# Recognizing a mixed surface: a nanobody against a ChrR cupin-like protein

A surface that sets charged side chains beside nonpolar ones poses a problem of competing needs. Covering a leucine or proline releases water favorably, whereas covering a neighboring carboxylate strips away hydration that the partner may have to replace. The ChrR Cupin-like domain-containing protein of Rhodococcus jostii presented such a surface, spread over strands and their connecting loops.

Target sequence: MPKPEMEFHRTQARWVQPEDAAPGVWEQQLSHDPETGDTSLLQRYDPGTRTTAGVITHEFWEEVLLLEGDLRDITLNRTFTAGMYACRPPGMRHGPYLSTLGCLMFVNTRYPTGA

Starting nanobody sequence: QVQLVESGGGLVQAGGSLRLSCAASGRTSDINIMGWFRQAQGKEREFVATISLRRGRIYYTNSVKGRFTISRDDATNTVYLQMNSLKPEDTAIYYCAAVRNVYTNGNDFDDGSNYWGQGTQVTVSS

The predicted pose of the binder on its target:
Amino acid sequence: MPKPEMEFHRTQARWVQPEDAAPGVWEQQLSHDPETGDTSLLQRYDPGTRTTAGVITHEFWEEVLLLEGDLRDITLNRTFTAGMYACRPPGMRHGPYLSTLGCLMFVNTRYPTGA
Amino acid sequence: QVQLVESGGGLVQAGGSLRLSCAASGRTSDINIMGWFRQAQGKEREFVATISLRRGRIYYTNSVKGRFTISRDDATNTVYLQMNSLKPEDTAIYYCAAVRNVYTNGNDFDDGSNYWGQGTQVTVSS
Repeated sequence: MPKPEMEFHRTQARWVQPEDAAPGVWEQQLSHDPETGDTSLLQRYDPGTRTTAGVITHEFWEEVLLLEGDLRDITLNRTFTAGMYACRPPGMRHGPYLSTLGCLMFVNTRYPTGA
Repeated sequence: QVQLVESGGGLVQAGGSLRLSCAASGRTSDINIMGWFRQAQGKEREFVATISLRRGRIYYTNSVKGRFTISRDDATNTVYLQMNSLKPEDTAIYYCAAVRNVYTNGNDFDDGSNYWGQGTQVTVSS
């Protein structure tokens, strides 16, 4: 019922362009809990990709590790690079973003439980 | 902490070729992506080609696919842009850009992780 038991394996999943995402945003699901909706994924921005306009919020916790490239938060005028980490509680305002050279991120999302 | 120097620009007739070079110096072992951008007069800077140095992944903007080739020489810390079948609309200042891994340098105070060269002019006459 929870996320599947998965040892080290090659990531062979197809890159999927999310509905309503800006051109150049791609995702690859790594693991998913169908009961809670919790997900681990790779997210890729092609070079020059800008997220759709507006500040972003989510109803889930989001943790992000930048694996490669750059990501500029346009609101903050701050550029993040590989090795940087973000932990965003539900409702945290962030972005929008521009990736000038492209980027690759590991993203984990989890929904709050009835705590 | 990374300096980028472009060369190889110039004037060429339409249909001709040029090869741009970008030599990186400084803390080059931490660079994870390098690429080429261009800015024509009166336009915004646009992506041309990038190469991921660890993964080898290469991207091109659509208007240059099949005509331009990005490559690198690890021995000289140099990235190249071979530009073939040049058109007048390729006329621009071409910039080299790079980004470094932050976890090998924790003293980045101003979000200045992107590095840019001074640019080299490419002019394609009809």

All structures and binding changes described here were predicted by computation, not measured. Numbering is sequential along each chain and follows no antibody scheme.

In the starting model, the binder's first two recognition loops, CDR1 and CDR2, gathered around target Glu68. Its framework aromatics covered target Pro47, Thr100 and Leu101, while CDR3 reached target Asp70 and the stretch from Arg78 to Met84.

## The acidic turn and its flanks

With Ile33 to Val and Asp111 to Glu, predicted binding stayed level. The shorter Val33 kept target Leu101 but withdrew from Glu68 and Gly69. Glu111 gave up the salt bridge to target Arg78, and binder Val102 lost its backbone hydrogen bond to target Ala82. The contacts did not explain why these losses cost so little. The starting design was retained.

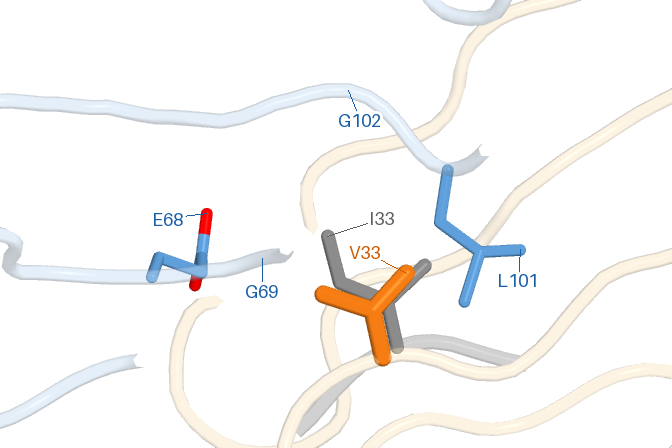
Ile33 to Val beside target Glu68, Gly69 and Leu101, with the old side chain gray, the new one orange and target residues blue. In every panel, a dashed line is a polar contact in that particular model; the description keeps to bonds found in a majority of the models.

Applied together, Asn32 to Asp and Asn101 to Gln were predicted to benefit binding. Like the asparagine before it, Asp32 lay against target Glu68 and hydrogen-bonded to the Gly69 backbone, while Gln101 preserved the contact with target Ala82. The gain had no evident structural cause, particularly as it brought negative charges together. Both substitutions were carried forward.

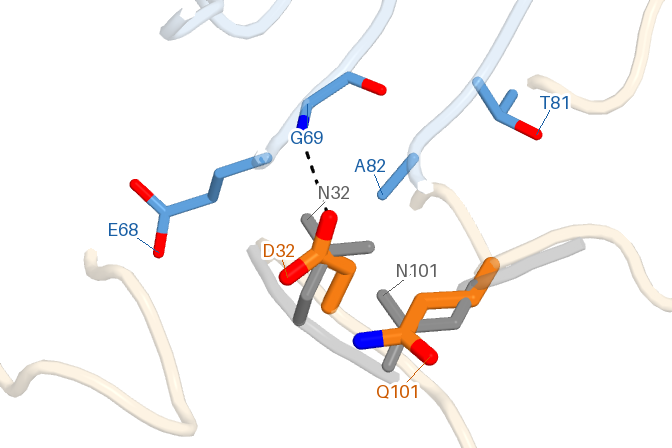
Asn32 to Asp and Asn101 to Gln, with target Glu68, Gly69, Thr81 and Ala82.

The modelled complex bearing Val99 to Trp and Asn114 to Gln was likely far looser than that of the best design so far. Val99 had fitted among target Gly69, Asp70, Thr81 and Leu101, and Asn114 had hydrogen-bonded to target Asp70. No reliable binding geometry emerged, and the candidate was dropped. An indole may have been too large for the valine's space, although the longer amide could also have contributed.

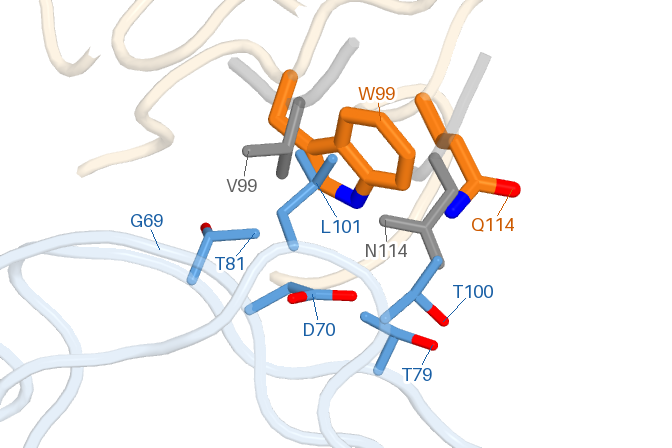
Val99 to Trp and Asn114 to Gln, with target Gly69, Asp70, Thr81 and Leu101.

## Around target Pro47 and Leu101

Introducing Thr50 to Trp, Arg54 to Phe and Asp111 to Tyr produced a large loss in predicted binding. Thr50 had touched target Pro47, Arg54 had hydrogen-bonded to the target Leu67 backbone, and Asp111 had paired with target Arg78. The aromatic replacements added bulk and removed charges, but the candidate could not be placed with confidence, so the cause remained unresolved. None was kept.

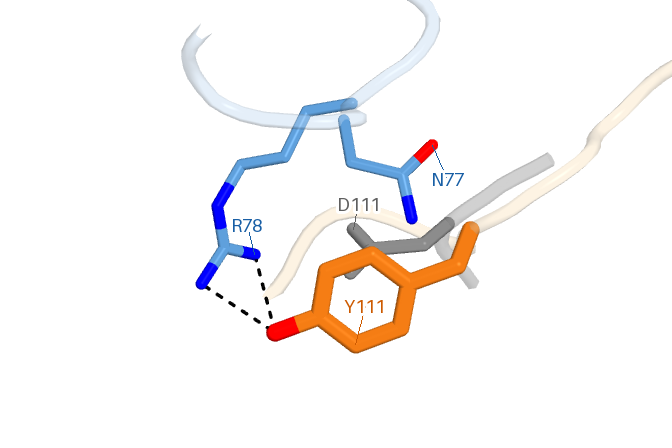
Asp111 to Tyr, with target Asn77 and Arg78.

The combination of Ile33 to Leu, Tyr59 to Glu and Ala97 to Val seemed strongly unfavorable to modelled binding and was discarded. Ile33 had rested on target Glu68, Gly69 and Leu101, and Ala97 had grazed that leucine. Tyr59 had lain against target Pro47 and Arg44, hydrogen-bonding to the latter. With no dependable new structure, crowding near the leucine and an ill-suited carboxylate were only possible explanations.

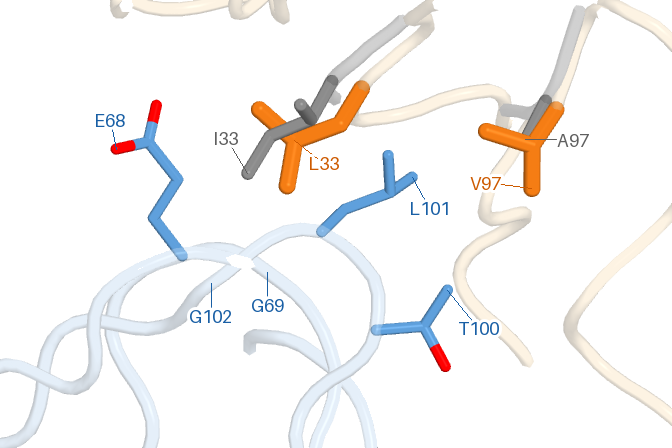
Ile33 to Leu and Ala97 to Val, with target Glu68, Gly69, Thr100 and Leu101.

Given Gly35 to Phe and Val102 to Gln, predicted binding dropped steeply. Gly35 had been just within reach of target Leu101, and the Val102 backbone had hydrogen-bonded to target Thr81. A ring may not have fitted where glycine had sufficed, but the candidate yielded no trustworthy complex against which to check this. It was set aside.

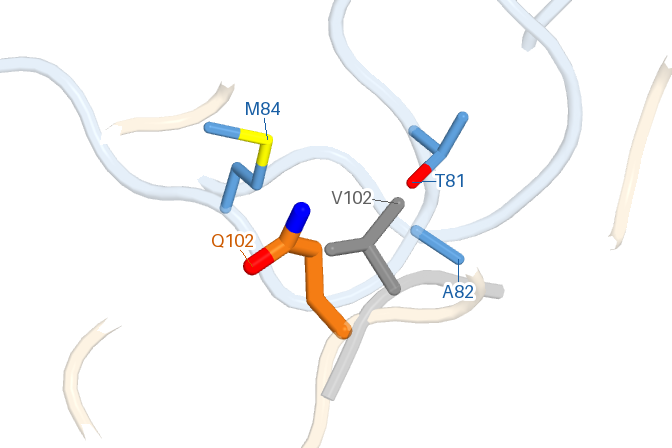
Val102 to Gln, with target Thr81, Ala82 and Met84.

## The surface beneath CDR3

Val102 to Thr and Tyr103 to Phe were predicted to be beneficial for binding. Thr102 paired backbone to backbone with target Ala82, replacing the valine's bond to Thr81, and its hydroxyl also engaged the Ala82 backbone. Whereas Tyr103 had made no lasting contact, Phe103 settled against target Leu67, Ala82 and Gly83, a nonpolar patch that plausibly suited a ring without a hydroxyl. Binder Tyr59 ceased packing against target Arg44. Both substitutions were adopted.

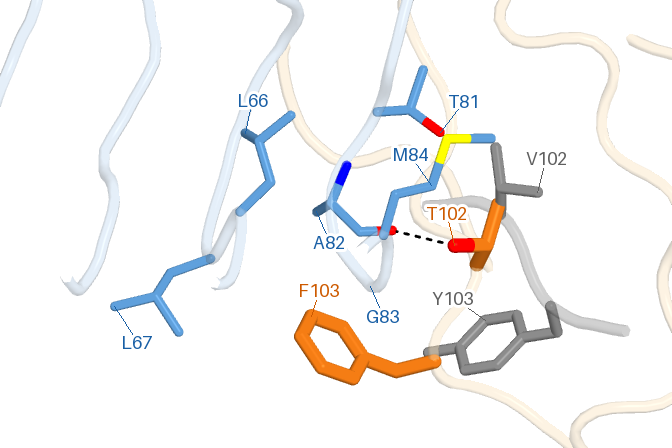
Tyr103 to Phe and Val102 to Thr, with the old binder laid onto the new pose beside target Leu67, Ala82 and Gly83.

With Arg100 to Leu and Asn114 to Val, the computed complex was likely tighter than with the best design so far. Leu100 remained marginal, brushing target Ala82 as well as the Thr81 that arginine had skimmed. Val114 exchanged a hydrogen bond to target Asp70 for packing against Asp70 and Thr100. That fit may have been worth more than a bond competing with water, though neither substitution was tested alone. Both were kept.

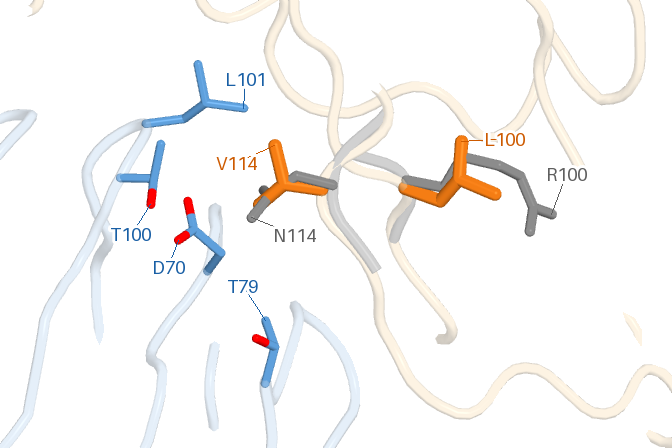
Asn114 to Val and Arg100 to Leu, with target Asp70, Thr79, Thr100 and Leu101.

Introduced next, Ala98 to Val and Phe109 to Gln produced no net change in predicted binding. Binder position 98 only grazed target Leu101 with either side chain, and position 109 had no persistent partner before or after, consistent with peripheral roles. Neither substitution was retained.

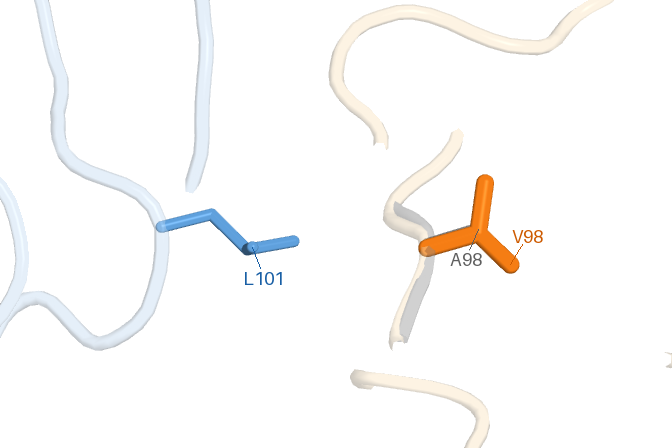
Ala98 to Val, with target Leu101.

Ile33 to Val, Val99 to Pro and Gln101 to Ile together appeared unfavorable to computed binding. Val33 lost target Gly69 and Pro99 lost target Thr81, while Ile101 made fuller contact with target Ala82. Binder Phe103 also left target Leu65 and Leu67, suggesting that proline's constrained backbone might have reshaped CDR3. New interactions, including binder Asp111 with target Arg78 and binder Gly112 with target Thr79, evidently did not compensate. The candidate was rejected.

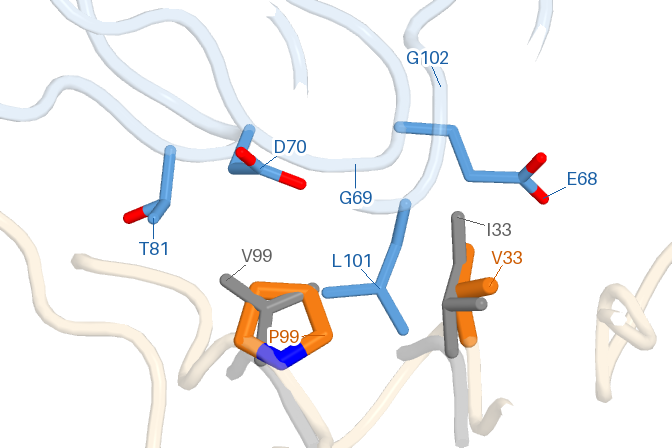
Val99 to Pro and Ile33 to Val, with target Glu68, Gly69, Thr81 and Leu101.

## Between target Arg44, Glu68 and Ala82

Predicted binding held steady given Ile33 to Val and Tyr59 to Ser. Val33 kept target Glu68 and Leu101 but not Gly69. Ser59 lacked the tyrosine's hydrogen bond to target Arg44 and scarcely reached Pro47, suggesting that those interactions were dispensable here. The best design so far was unchanged.

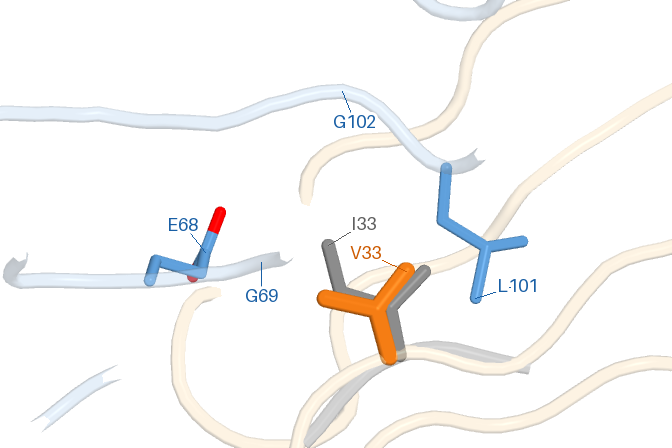
Ile33 to Val, with target Glu68, Gly69, Leu101 and Gly102.

Asp32 to Leu and Leu100 to His were predicted to be severely detrimental to binding. Leu32, whose side chain cannot hydrogen-bond, left target Glu68 and Gly69 for Thr81, and His100 lost the leucine's faint contacts. Binder Arg55 lost its salt bridge to target Glu68, and binder Tyr59 its bond to target Arg44. Such scattered changes suggested a shift of the whole binder, perhaps after the loss of a polar anchor. The pair was discarded.

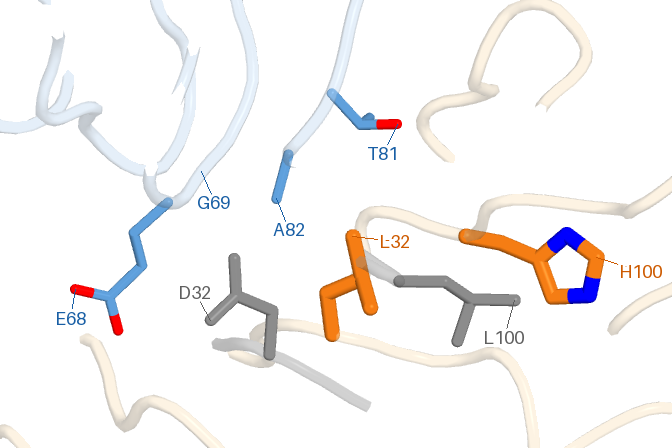
Asp32 to Leu and Leu100 to His, with target Glu68, Gly69, Thr81 and Ala82.

The complex carrying Ala98 to Glu and Thr102 to Trp was expected to be much looser than that of the best design so far. Glu98, like alanine, merely brushed target Leu101. Trp102 forfeited the hydrogen bonds to target Ala82, and neighboring Phe103 came away from target Leu65, Leu67 and Ala82. The indole probably disrupted this segment, though the added charge could have shared the blame. Neither substitution was kept.

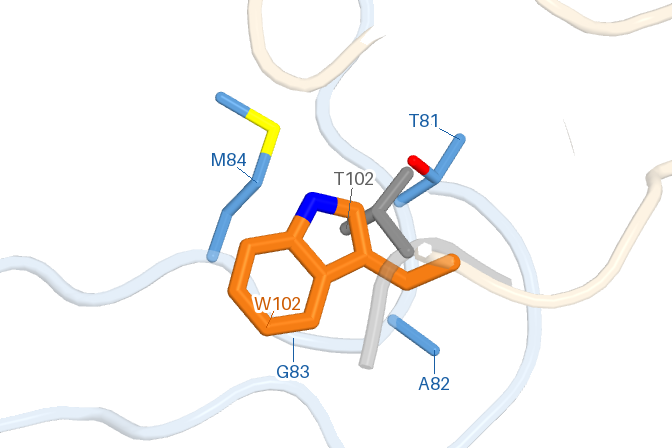
Thr102 to Trp, with target Thr81, Ala82, Gly83 and Met84.

Introduced into the best design so far, Ile33 to Val, Arg55 to Phe and Ser113 to Ala produced a gain in predicted binding. Val33 again released target Gly69, Phe55 stayed against target Glu68 without the salt bridge, and Ala113 lightly touched target Thr79 in addition to Thr81. These contacts did not account for the gain. All three substitutions were carried forward.

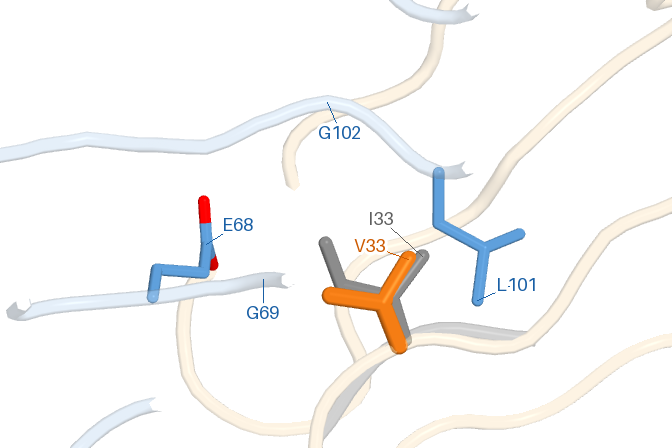
Ile33 to Val, beside target Glu68, Gly69 and Leu101.

Phe55 to Arg and Val114 to Ile seemed inconsequential for modelled binding. Arg55 restored the salt bridge to target Glu68, and Ile114 covered target Asp70 and Thr100 as valine had. Unless opposing effects cancelled, neither the ion pair nor the extra carbon mattered much. The candidate was not adopted.

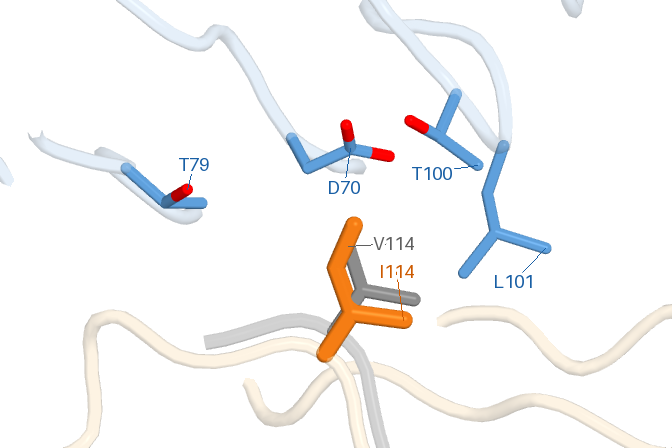
Val114 to Ile, with target Asp70, Thr79, Thr100 and Leu101.

## The interface as a whole

The best design overall carried Asp32, Val33, Phe55, Leu100, Gln101, Thr102, Phe103, Ala113 and Val114 as its new residues. It was predicted to bind far better than the starting nanobody, through a confidently modelled interface.

Final nanobody sequence: QVQLVESGGGLVQAGGSLRLSCAASGRTSDIDVMGWFRQAQGKEREFVATISLRFGRIYYTNSVKGRFTISRDDATNTVYLQMNSLKPEDTAIYYCAAVLQTFTNGNDFDDGAVYWGQGTQVTVSS

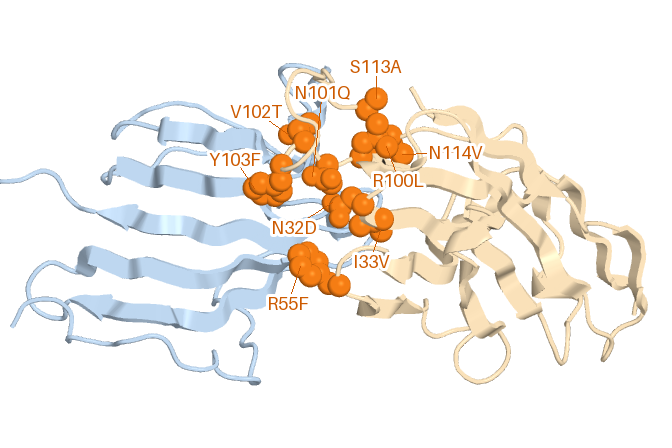
The whole final complex, with the target pale blue, the binder pale orange and side chains that differ from the start as orange spheres.

The predictions favored small polar residues facing the target's backbone: binder Asp32 at target Gly69 and binder Thr102 at target Ala82. They also favored nonpolar cover, with Phe103 over target Leu65 and Leu67, a compact Val99 beside target Leu101, and valine or isoleucine at binder position 114 against target Asp70 and Thr100. Framework Phe37, Phe47 and Trp116, never varied, added further packing. Target Glu68 had polar partners in binder Ser52 and Arg57, which may explain why position 55 accepted either arginine or phenylalanine.

Because substitutions always came in groups, the cautions were provisional. The predictions disfavored combinations that placed large aromatics at binder positions 35, 50, 99 or 102, proline at 99 or leucine at 32, as well as Leu33, Glu59 and Val97 together.